# Minibinder edits against the Gongylonema pulchrum AH domain-containing protein

A phenylalanine ring, surrounded by aliphatic and polar side chains, marks a helical site on the AH domain-containing protein of *Gongylonema pulchrum*. A 67-residue minibinder is modelled against this site. All structures and binding effects here are computed estimates that only experiments could confirm.

Target sequence: MAMSKVFAVHFHEMNEAQKGLAESLYQLSLKENSLSVECAPNCDSLRSVAHNGELLERALSFFLSSLATLSEKTIEDTMLTIHNHDQARLEYDVHRNEAASLQQSGASPEILAAAEARCRQYKEKYEQLKADVKASFLFQAHFLQFANGAIVVKLRLLKENRLKVMRKQLLLLHNALSAYFSGGLSLKL

Starting binder: MSFFKSFKLSKESFKSMNTRVIIIIIFNAKNEEEQKELAKELLEVAKENGDKKKIRLAKVFLFVLED

Backbone model:
């Protein structure tokens, strides 16, 4: 996750640099008419890539913020559920102590059986709540793991695709400039 | 090398991590005993730093892992 945050900062810096390059190339093309036909599509392509990068940067930031909020809510909800389990345990303790007291005082078999049945009922209740707390927390931890893995994969794919697009655009610009500047000298081949 | 084998947690590591990352690390520990040890270390570090969020997280893990 720290690597995802570091990537987002560098991705922003790369987008800002790419916008700067596109603007510089556009200003150059305004000062040199023979370049404007060759350079304008490359400048537009660079601006489009930078704009799409900004949109993706915002979406990534929002998604990471949403995961942080979810983890905090998960902890808070689990603590509330643990509180409910603790209350159910206290109820069980009351009925356990009641059953022990009735046995010690020599209560009838029918009274003891009823007290023991209540004790078992409340024990099953709190044990079920404990199982529910565990299952709920583990499910949410699984979701966080899945979401984190998915964003790491998307970040890697984004980086690879962005670099491929930039390389293609810079090669197109290079070829256009080379053809223009070399057209009277070497391109008769 | 697996993330768990190369990752030896120190007090400084837990101090700088957010709770989302800590949840994932502890959840992916090798076994339940290691998860308990990590939760105990988290509790100790969080108490030293007065970090209430991490104290709560450590308590949740210790509860969930308790038999």
């Amino acid at each position: 996750m720290a690597m995802s945050k570091v990537f987002a900062v560098h991705f922003h810096e790369m987008n800002e640099a790419q916008k700067g390059l596109a603007e510089s190339l556009y200003q150059l093309s305004l000062k040199e008419n023979s370049l404007s036909v060759e350079c304008a599509p490359n400048c537009d392509s660079l601006r489009s890539v930078a704009h799409n990068g900004e949109l993706l940067e915002r979406a990534l930031s929002f998604f990471l913020s949403s995961l942080a909020t979810l983890s905090e809510k998960t902890i808070e909800d689990t603590m509330l559920t643990i509180h409910n389990h603790d209350q159910a345990r206290l109820e069980y303790d009351v009925h356990r102590n009641e059953a022990a007291s009735l046995q010690q005082s020599g209560a009838s078999p029918e009274i003891l059986a009823a007290a023991e049945a209540r004790c078992r009922q409340y024990k099953e209740k709190y044990e079920q709540l404990k199982a529910d707390v565990k299952a709920s927390f583990l499910f949410q931890a699984h979701f966080l793991q899945f979401a984190n893995g998915a964003i790491v994969v998307k970040l890697r794919l984004l980086k690879e695709n962005r670099l491929k697009v930039m390389r293609k655009q810079l090669l197109l610009l290079h070829n256009a400039l080379s053809a223009y500047f070399s057209g009277g000298l070497s391109l008769k081949l | 090398m697996s993330f768990f084998k190369s990752f030896k947690l120190s007090k400084e590591s837990f101090k700088s991590m957010n709770t989302r990352v800590i949840i994932i690390i502890i959840f992916n520990a090798k076994n339940e005993e290691e998860q308990k040890e990590l939760a105990k270390e988290l509790l100790e570090v969080a108490k030293e730093n007065g970090d209430k969020k991490k104290i709560r997280l450590a308590k949740v893990f210790l509860f969930v892992l308790e038999d």

The ring is target Phe137, which meets Val60, Phe61 and Val64 on the binder's fourth helix. The binder's second helix lies alongside, reaching from target Leu67 to Asn148. Each design makes one edit to the current lead, initially the starting binder, and is compared with it.

## Phe63Leu

Binder Phe63, on the fourth helix, rests against target Ile82, His85, Lys130 and Val133. With leucine there, the design underperforms in silico and has no reliably modelled binding mode. Leucine is hydrophobic too, but may lack the breadth to span these residues.

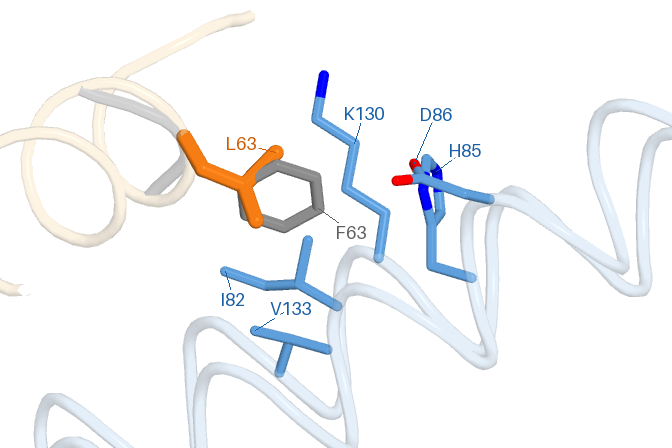
Phe63Leu laid onto the earlier design's pose near Ile82, His85, Lys130 and Val133, with the old side chain gray, the new one orange and target residues blue. Throughout, dashed lines are the polar contacts of just the one model drawn; a bond that most other predictions lack is treated as absent in the text.

## Ile24Ser

On the binder's second helix, Ile24 contacts target Asn148. Serine is expected to leave affinity about the same. It only grazes target Gln145, suggesting that hydrophobic bulk contributes little at this polar edge.

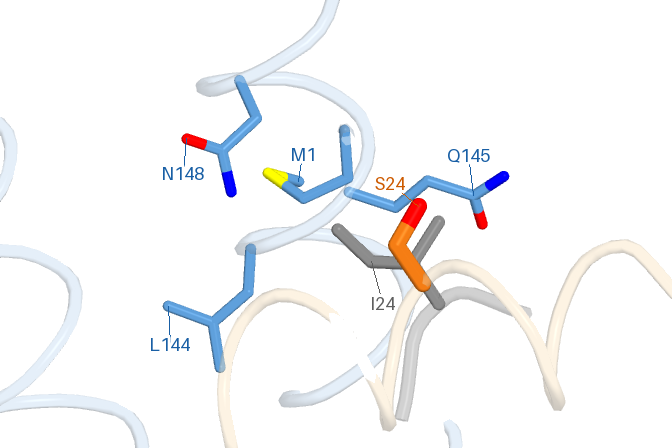
Ile24Ser with target Met1, Leu144, Gln145 and Asn148.

## Asp67Trp

Asp67 ends the binder in a loop, linked to target Lys130 by a backbone hydrogen bond. Tryptophan is expected to reduce affinity, and the placement of the binder becomes uncertain. A backbone bond need not depend on the side chain, so the cause may be added bulk or the loss of negative charge near the lysine.

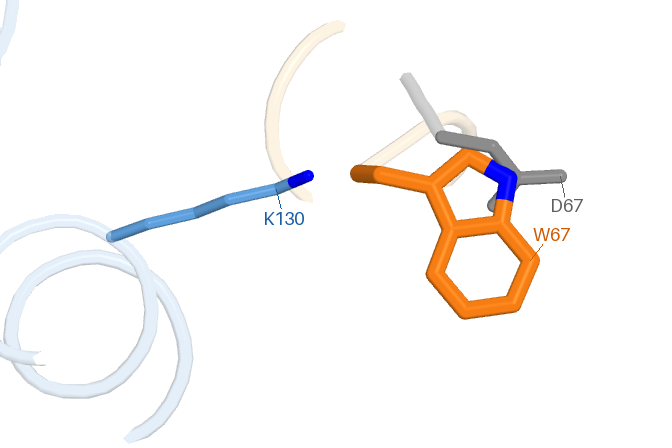
Asp67Trp beside target Lys130.

## Arg20Glu

This edit reverses the charge of second-helix Arg20, which lies against target Leu67. The design performs on a par with the current lead in silico. Glu20 touches target Ala68 instead, and binder Ile24 gains contact with target Leu144. Positive charge appears dispensable here.

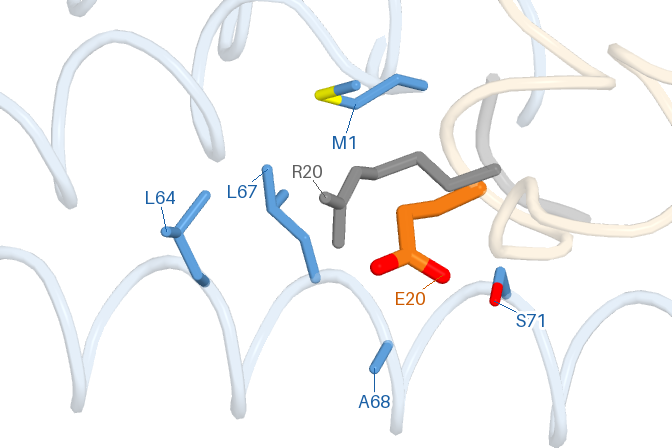
Arg20Glu with target Leu64, Leu67, Ala68 and Ser71.

## Lys53Tyr

Lys53, on the binder's fourth helix, leans on target Glu72 and forms a salt bridge with it. The tyrosine design underperforms in silico. No dependable pose emerges, perhaps because a rigid ring fits poorly where a flexible chain lay.

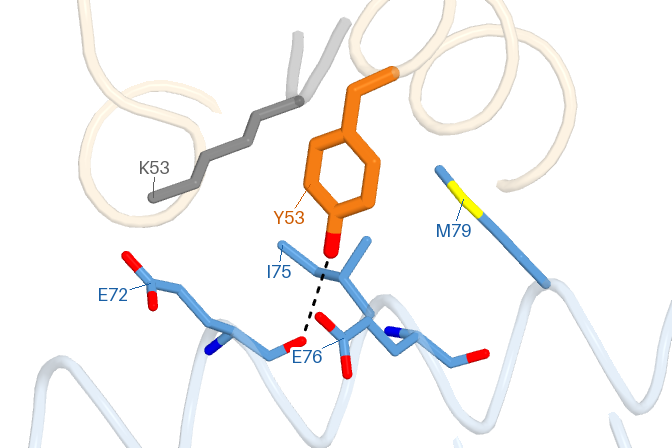
Lys53Tyr near target Glu72, Ile75, Glu76 and Met79.

## Ile23Lys

From the second helix, binder Ile23 reaches target Ile75, Ala141 and Leu144. Lysine in its place is expected to reduce affinity. The complex cannot be modelled with confidence, plausibly because a charge is costly to bury among nonpolar side chains.

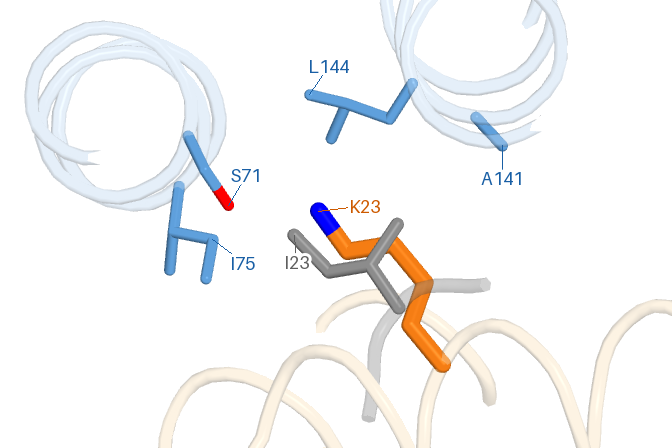
Ile23Lys among target Ser71, Ile75, Ala141 and Leu144.

## Lys53Met

Methionine replaces the binder lysine that pairs with target Glu72. This design outperforms the starting binder in silico by a wide margin and becomes the current lead.

Met53 lies against target Glu72, Ile75 and Glu76. Elsewhere, binder Asn18 gains contact with target Ala68, while target Ser71 gains a backbone hydrogen bond with binder Arg20 and contact with binder Ile23. A flexible, uncharged chain probably suits Ile75 and the carbon stems of the glutamates well enough to outweigh the lost salt bridge.

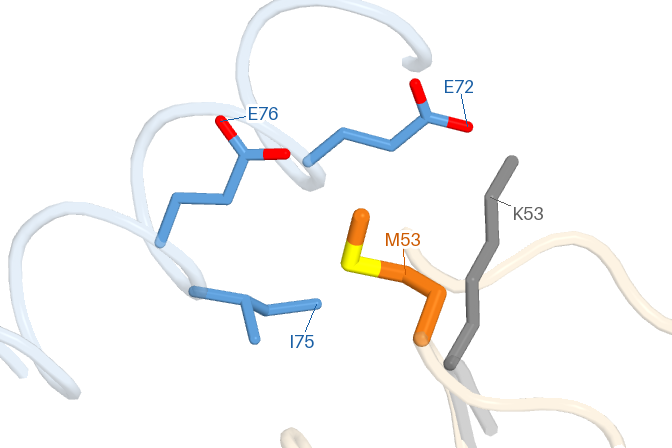
Lys53Met with target Glu72, Ile75 and Glu76.

## Phe61Leu

Binder Phe61 meets the ring of target Phe137 from the fourth helix. Leucine is expected to reduce affinity relative to the current lead.

Leu61 still touches Phe137, but the second helix's contacts shift. Binder Arg20 gains target Ala68 and loses a hydrogen bond to target Asn148. Binder Phe27 gains Phe137 and a backbone hydrogen bond to target Gln145, while binder Asn18 and Ile23 lose Ala68 and Ser71, respectively. Ring-to-ring contact may help seat the whole binder.

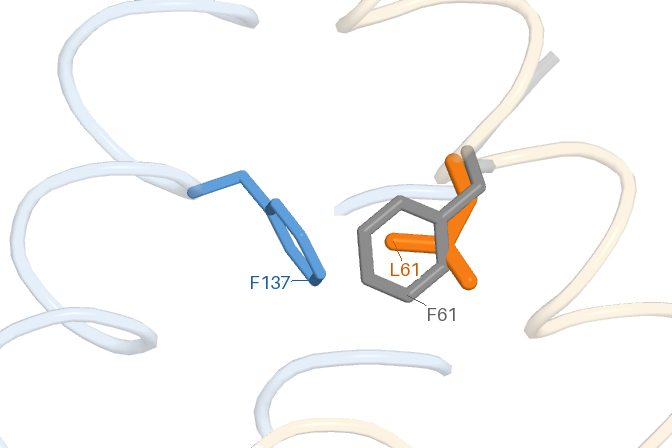
Phe61Leu beside target Phe137.

## Phe63Glu

Glutamate replaces the binder ring that spans target Ile82, His85, Lys130 and Val133. The design underperforms badly in silico, with no trustworthy pose. Any attraction to Lys130 seems unable to offset losing the ring and placing a charge beside Ile82 and Val133.

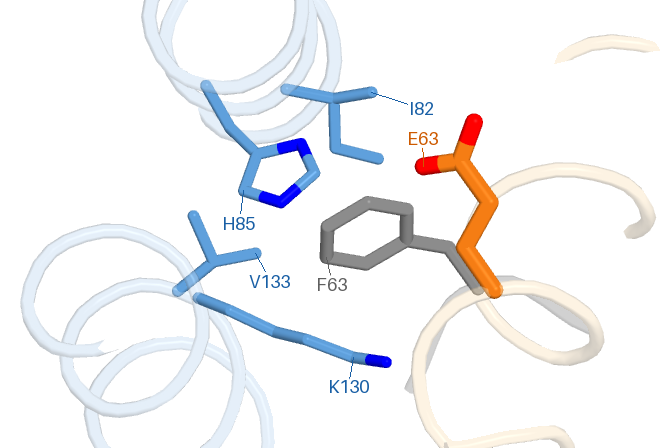
Phe63Glu laid onto the earlier design's pose, with target Ile82, His85, Lys130 and Val133.

## Phe63Val

Here binder Phe63, facing the same patch around target Ile82 and Val133, becomes a small branched residue. The edit is expected to reduce affinity sharply, and the binding mode is unresolved. Together with the leucine result, this suggests that the patch needs a ring's reach as well as hydrophobicity.

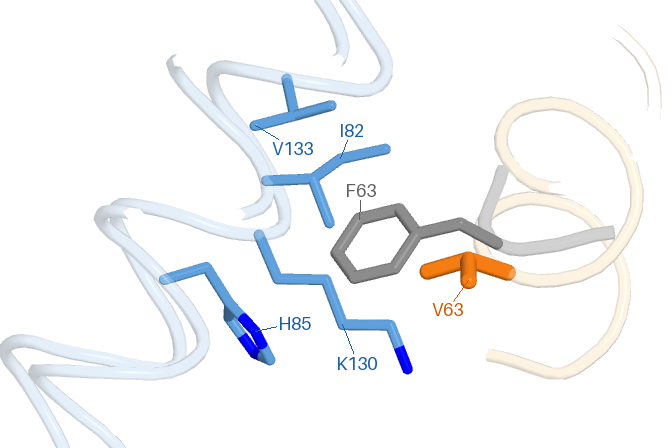
Phe63Val laid onto the earlier design's pose, with target Ile82, His85, Lys130 and Val133.

## Met53Trp

Binder Met53 covers target Glu72, Ile75 and Glu76. In silico, the tryptophan design greatly underperforms the current lead. It finds no convincing placement and, as with tyrosine, the ring is probably too bulky or rigid for this spot.

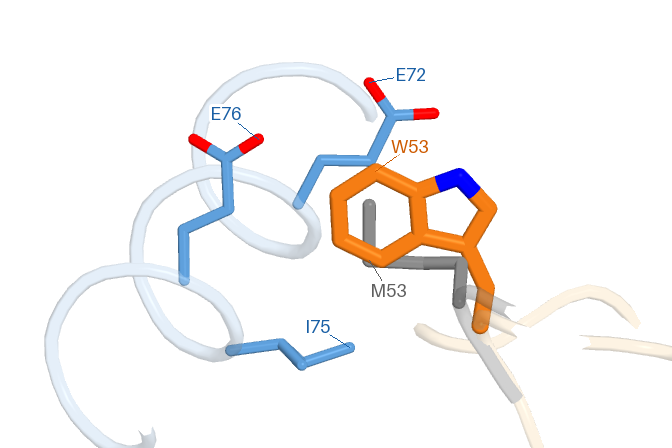
Met53Trp near target Glu72, Ile75 and Glu76.

## Val21Leu

Second-helix Val21 touches Met1 at the target's N-terminus. No appreciable change in affinity is expected from leucine. Leu21 contacts target Ala2 instead, an apparently neutral exchange at the periphery.

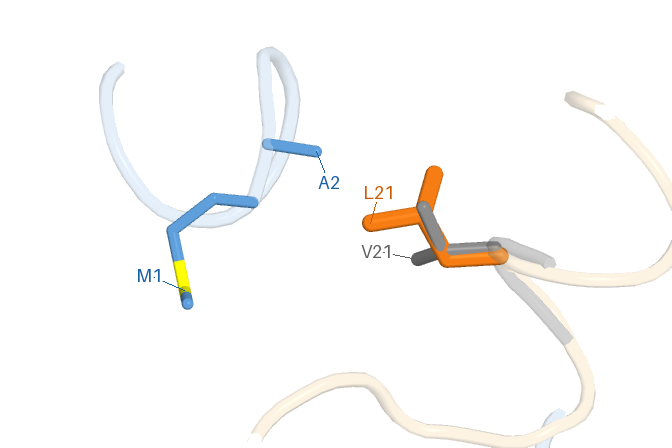
Val21Leu with target Met1 and Ala2.

## Val60Leu

Val60, on the binder's fourth helix, nestles among target Thr78, Met79 and Phe137. Lengthening it to leucine is expected to reduce affinity greatly. The modelled pose is no longer reliable, suggesting a snug space with no room for a longer side chain.

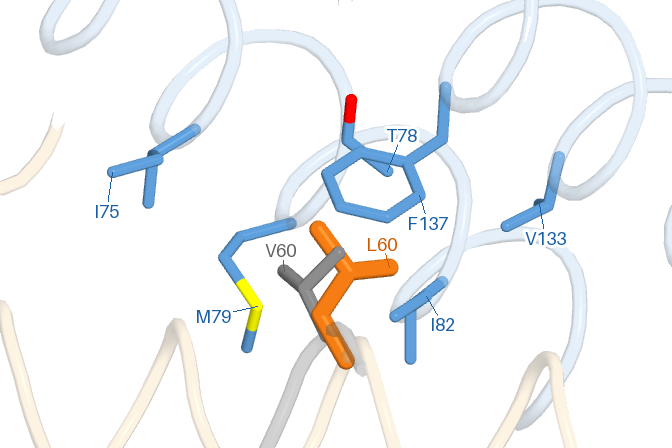
Val60Leu among target Thr78, Met79, Phe137 and their neighbours.

## Ile24Phe

In the current lead, binder Ile24 contacts target Leu144, Gln145 and Asn148. Putting phenylalanine there gives a design that underperforms in silico. Phe24 touches target Met1 and Gln145, while binder Ile23 loses target Leu144 and binder Val64 loses target Lys134. Since serine is tolerated, the likely problem is excess bulk nudging the binder away.

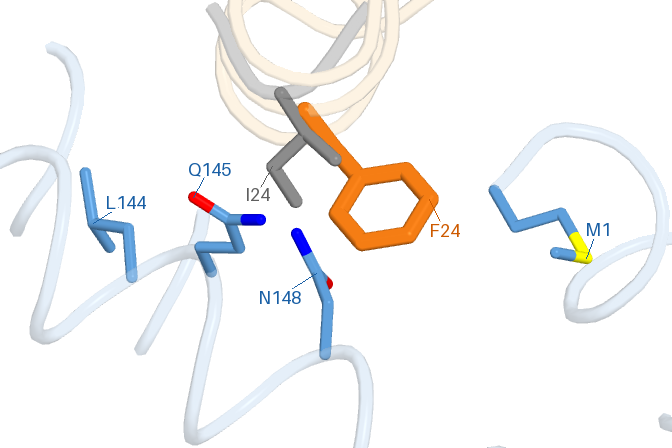
Ile24Phe with target Met1, Leu144, Gln145 and Asn148.

## Met53Gly

Glycine removes the binder side chain lying across target Glu72, Ile75 and Glu76. The edit is expected to reduce affinity steeply, and the docking becomes uncertain. Glycine offers no side-chain contact and may also loosen the fourth helix.

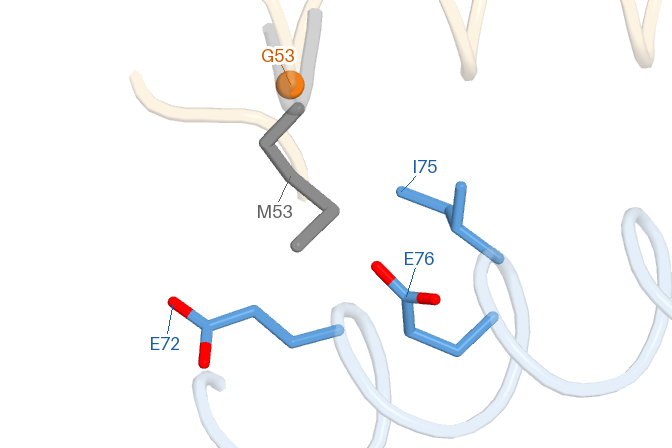
Met53Gly near target Glu72, Ile75 and Glu76.

## Phe27Leu

Binder Phe27, on the second helix, contacts target Leu138, Ala141, His142 and Gln145. Leucine is expected to enhance affinity, and this design becomes the current lead. Leu27 retains only Ala141 and His142. A smaller side chain might let the helix settle more comfortably, but the contacts alone do not explain the gain.

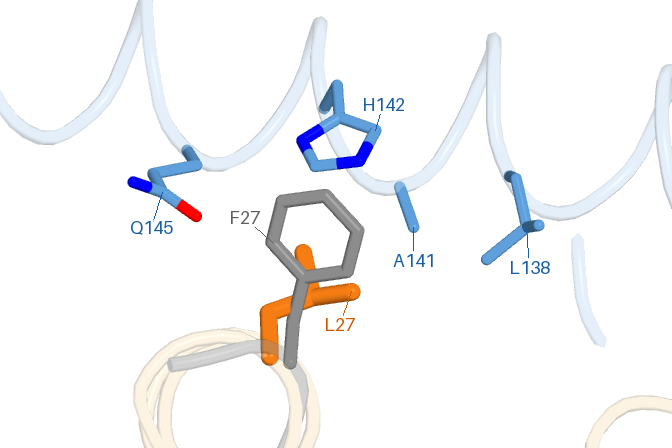
Phe27Leu with target Leu138, Ala141, His142 and Gln145.

## The final design: Phe27Leu/Lys53Met

The best design overall carries Phe27Leu/Lys53Met. It far outperforms the starting binder in silico, and its interface is modelled with confidence.

Final binder: MSFFKSFKLSKESFKSMNTRVIIIIILNAKNEEEQKELAKELLEVAKENGDKMKIRLAKVFLFVLED

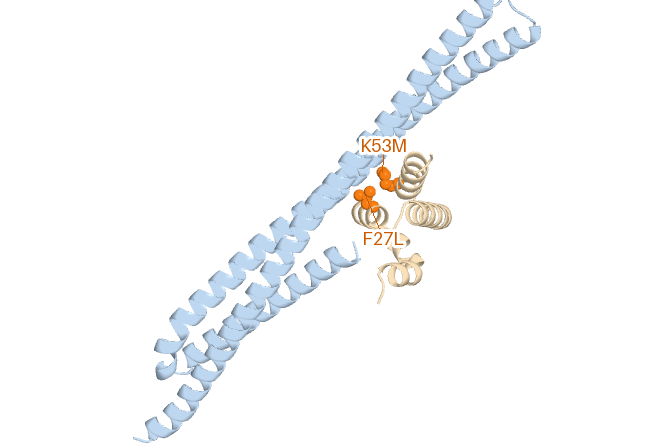
The whole final complex, with the target pale blue, the binder pale orange and the side chains changed by Phe27Leu/Lys53Met as orange spheres.

## What this target wants from a binder

The predictions favor closely sized hydrophobic side chains on two binder helices. On the fourth, they favor compact Val60 and aromatic Phe61 against target Phe137, with Phe63 spanning target Ile82, His85, Lys130 and Val133. At binder position 53, slender methionine across target Glu72, Ile75 and Glu76 is preferred to the salt-bridging lysine.

On the second helix, they favor nonpolar Ile23 near target Ala141 and Leu144, and leucine over phenylalanine at position 27. Binder positions 20, 21 and 24 look more permissive, accepting glutamate, leucine and serine, respectively. The final model also has hydrogen bonds from binder Thr19 to target Ser71 and from binder Asn28 to target Gln145, though neither binder residue is varied.

The predictions argue against large rings at binder positions 24, 53 and 67, glycine at 53, lysine at 23, a longer side chain at 60, and giving up the ring at 61 or 63.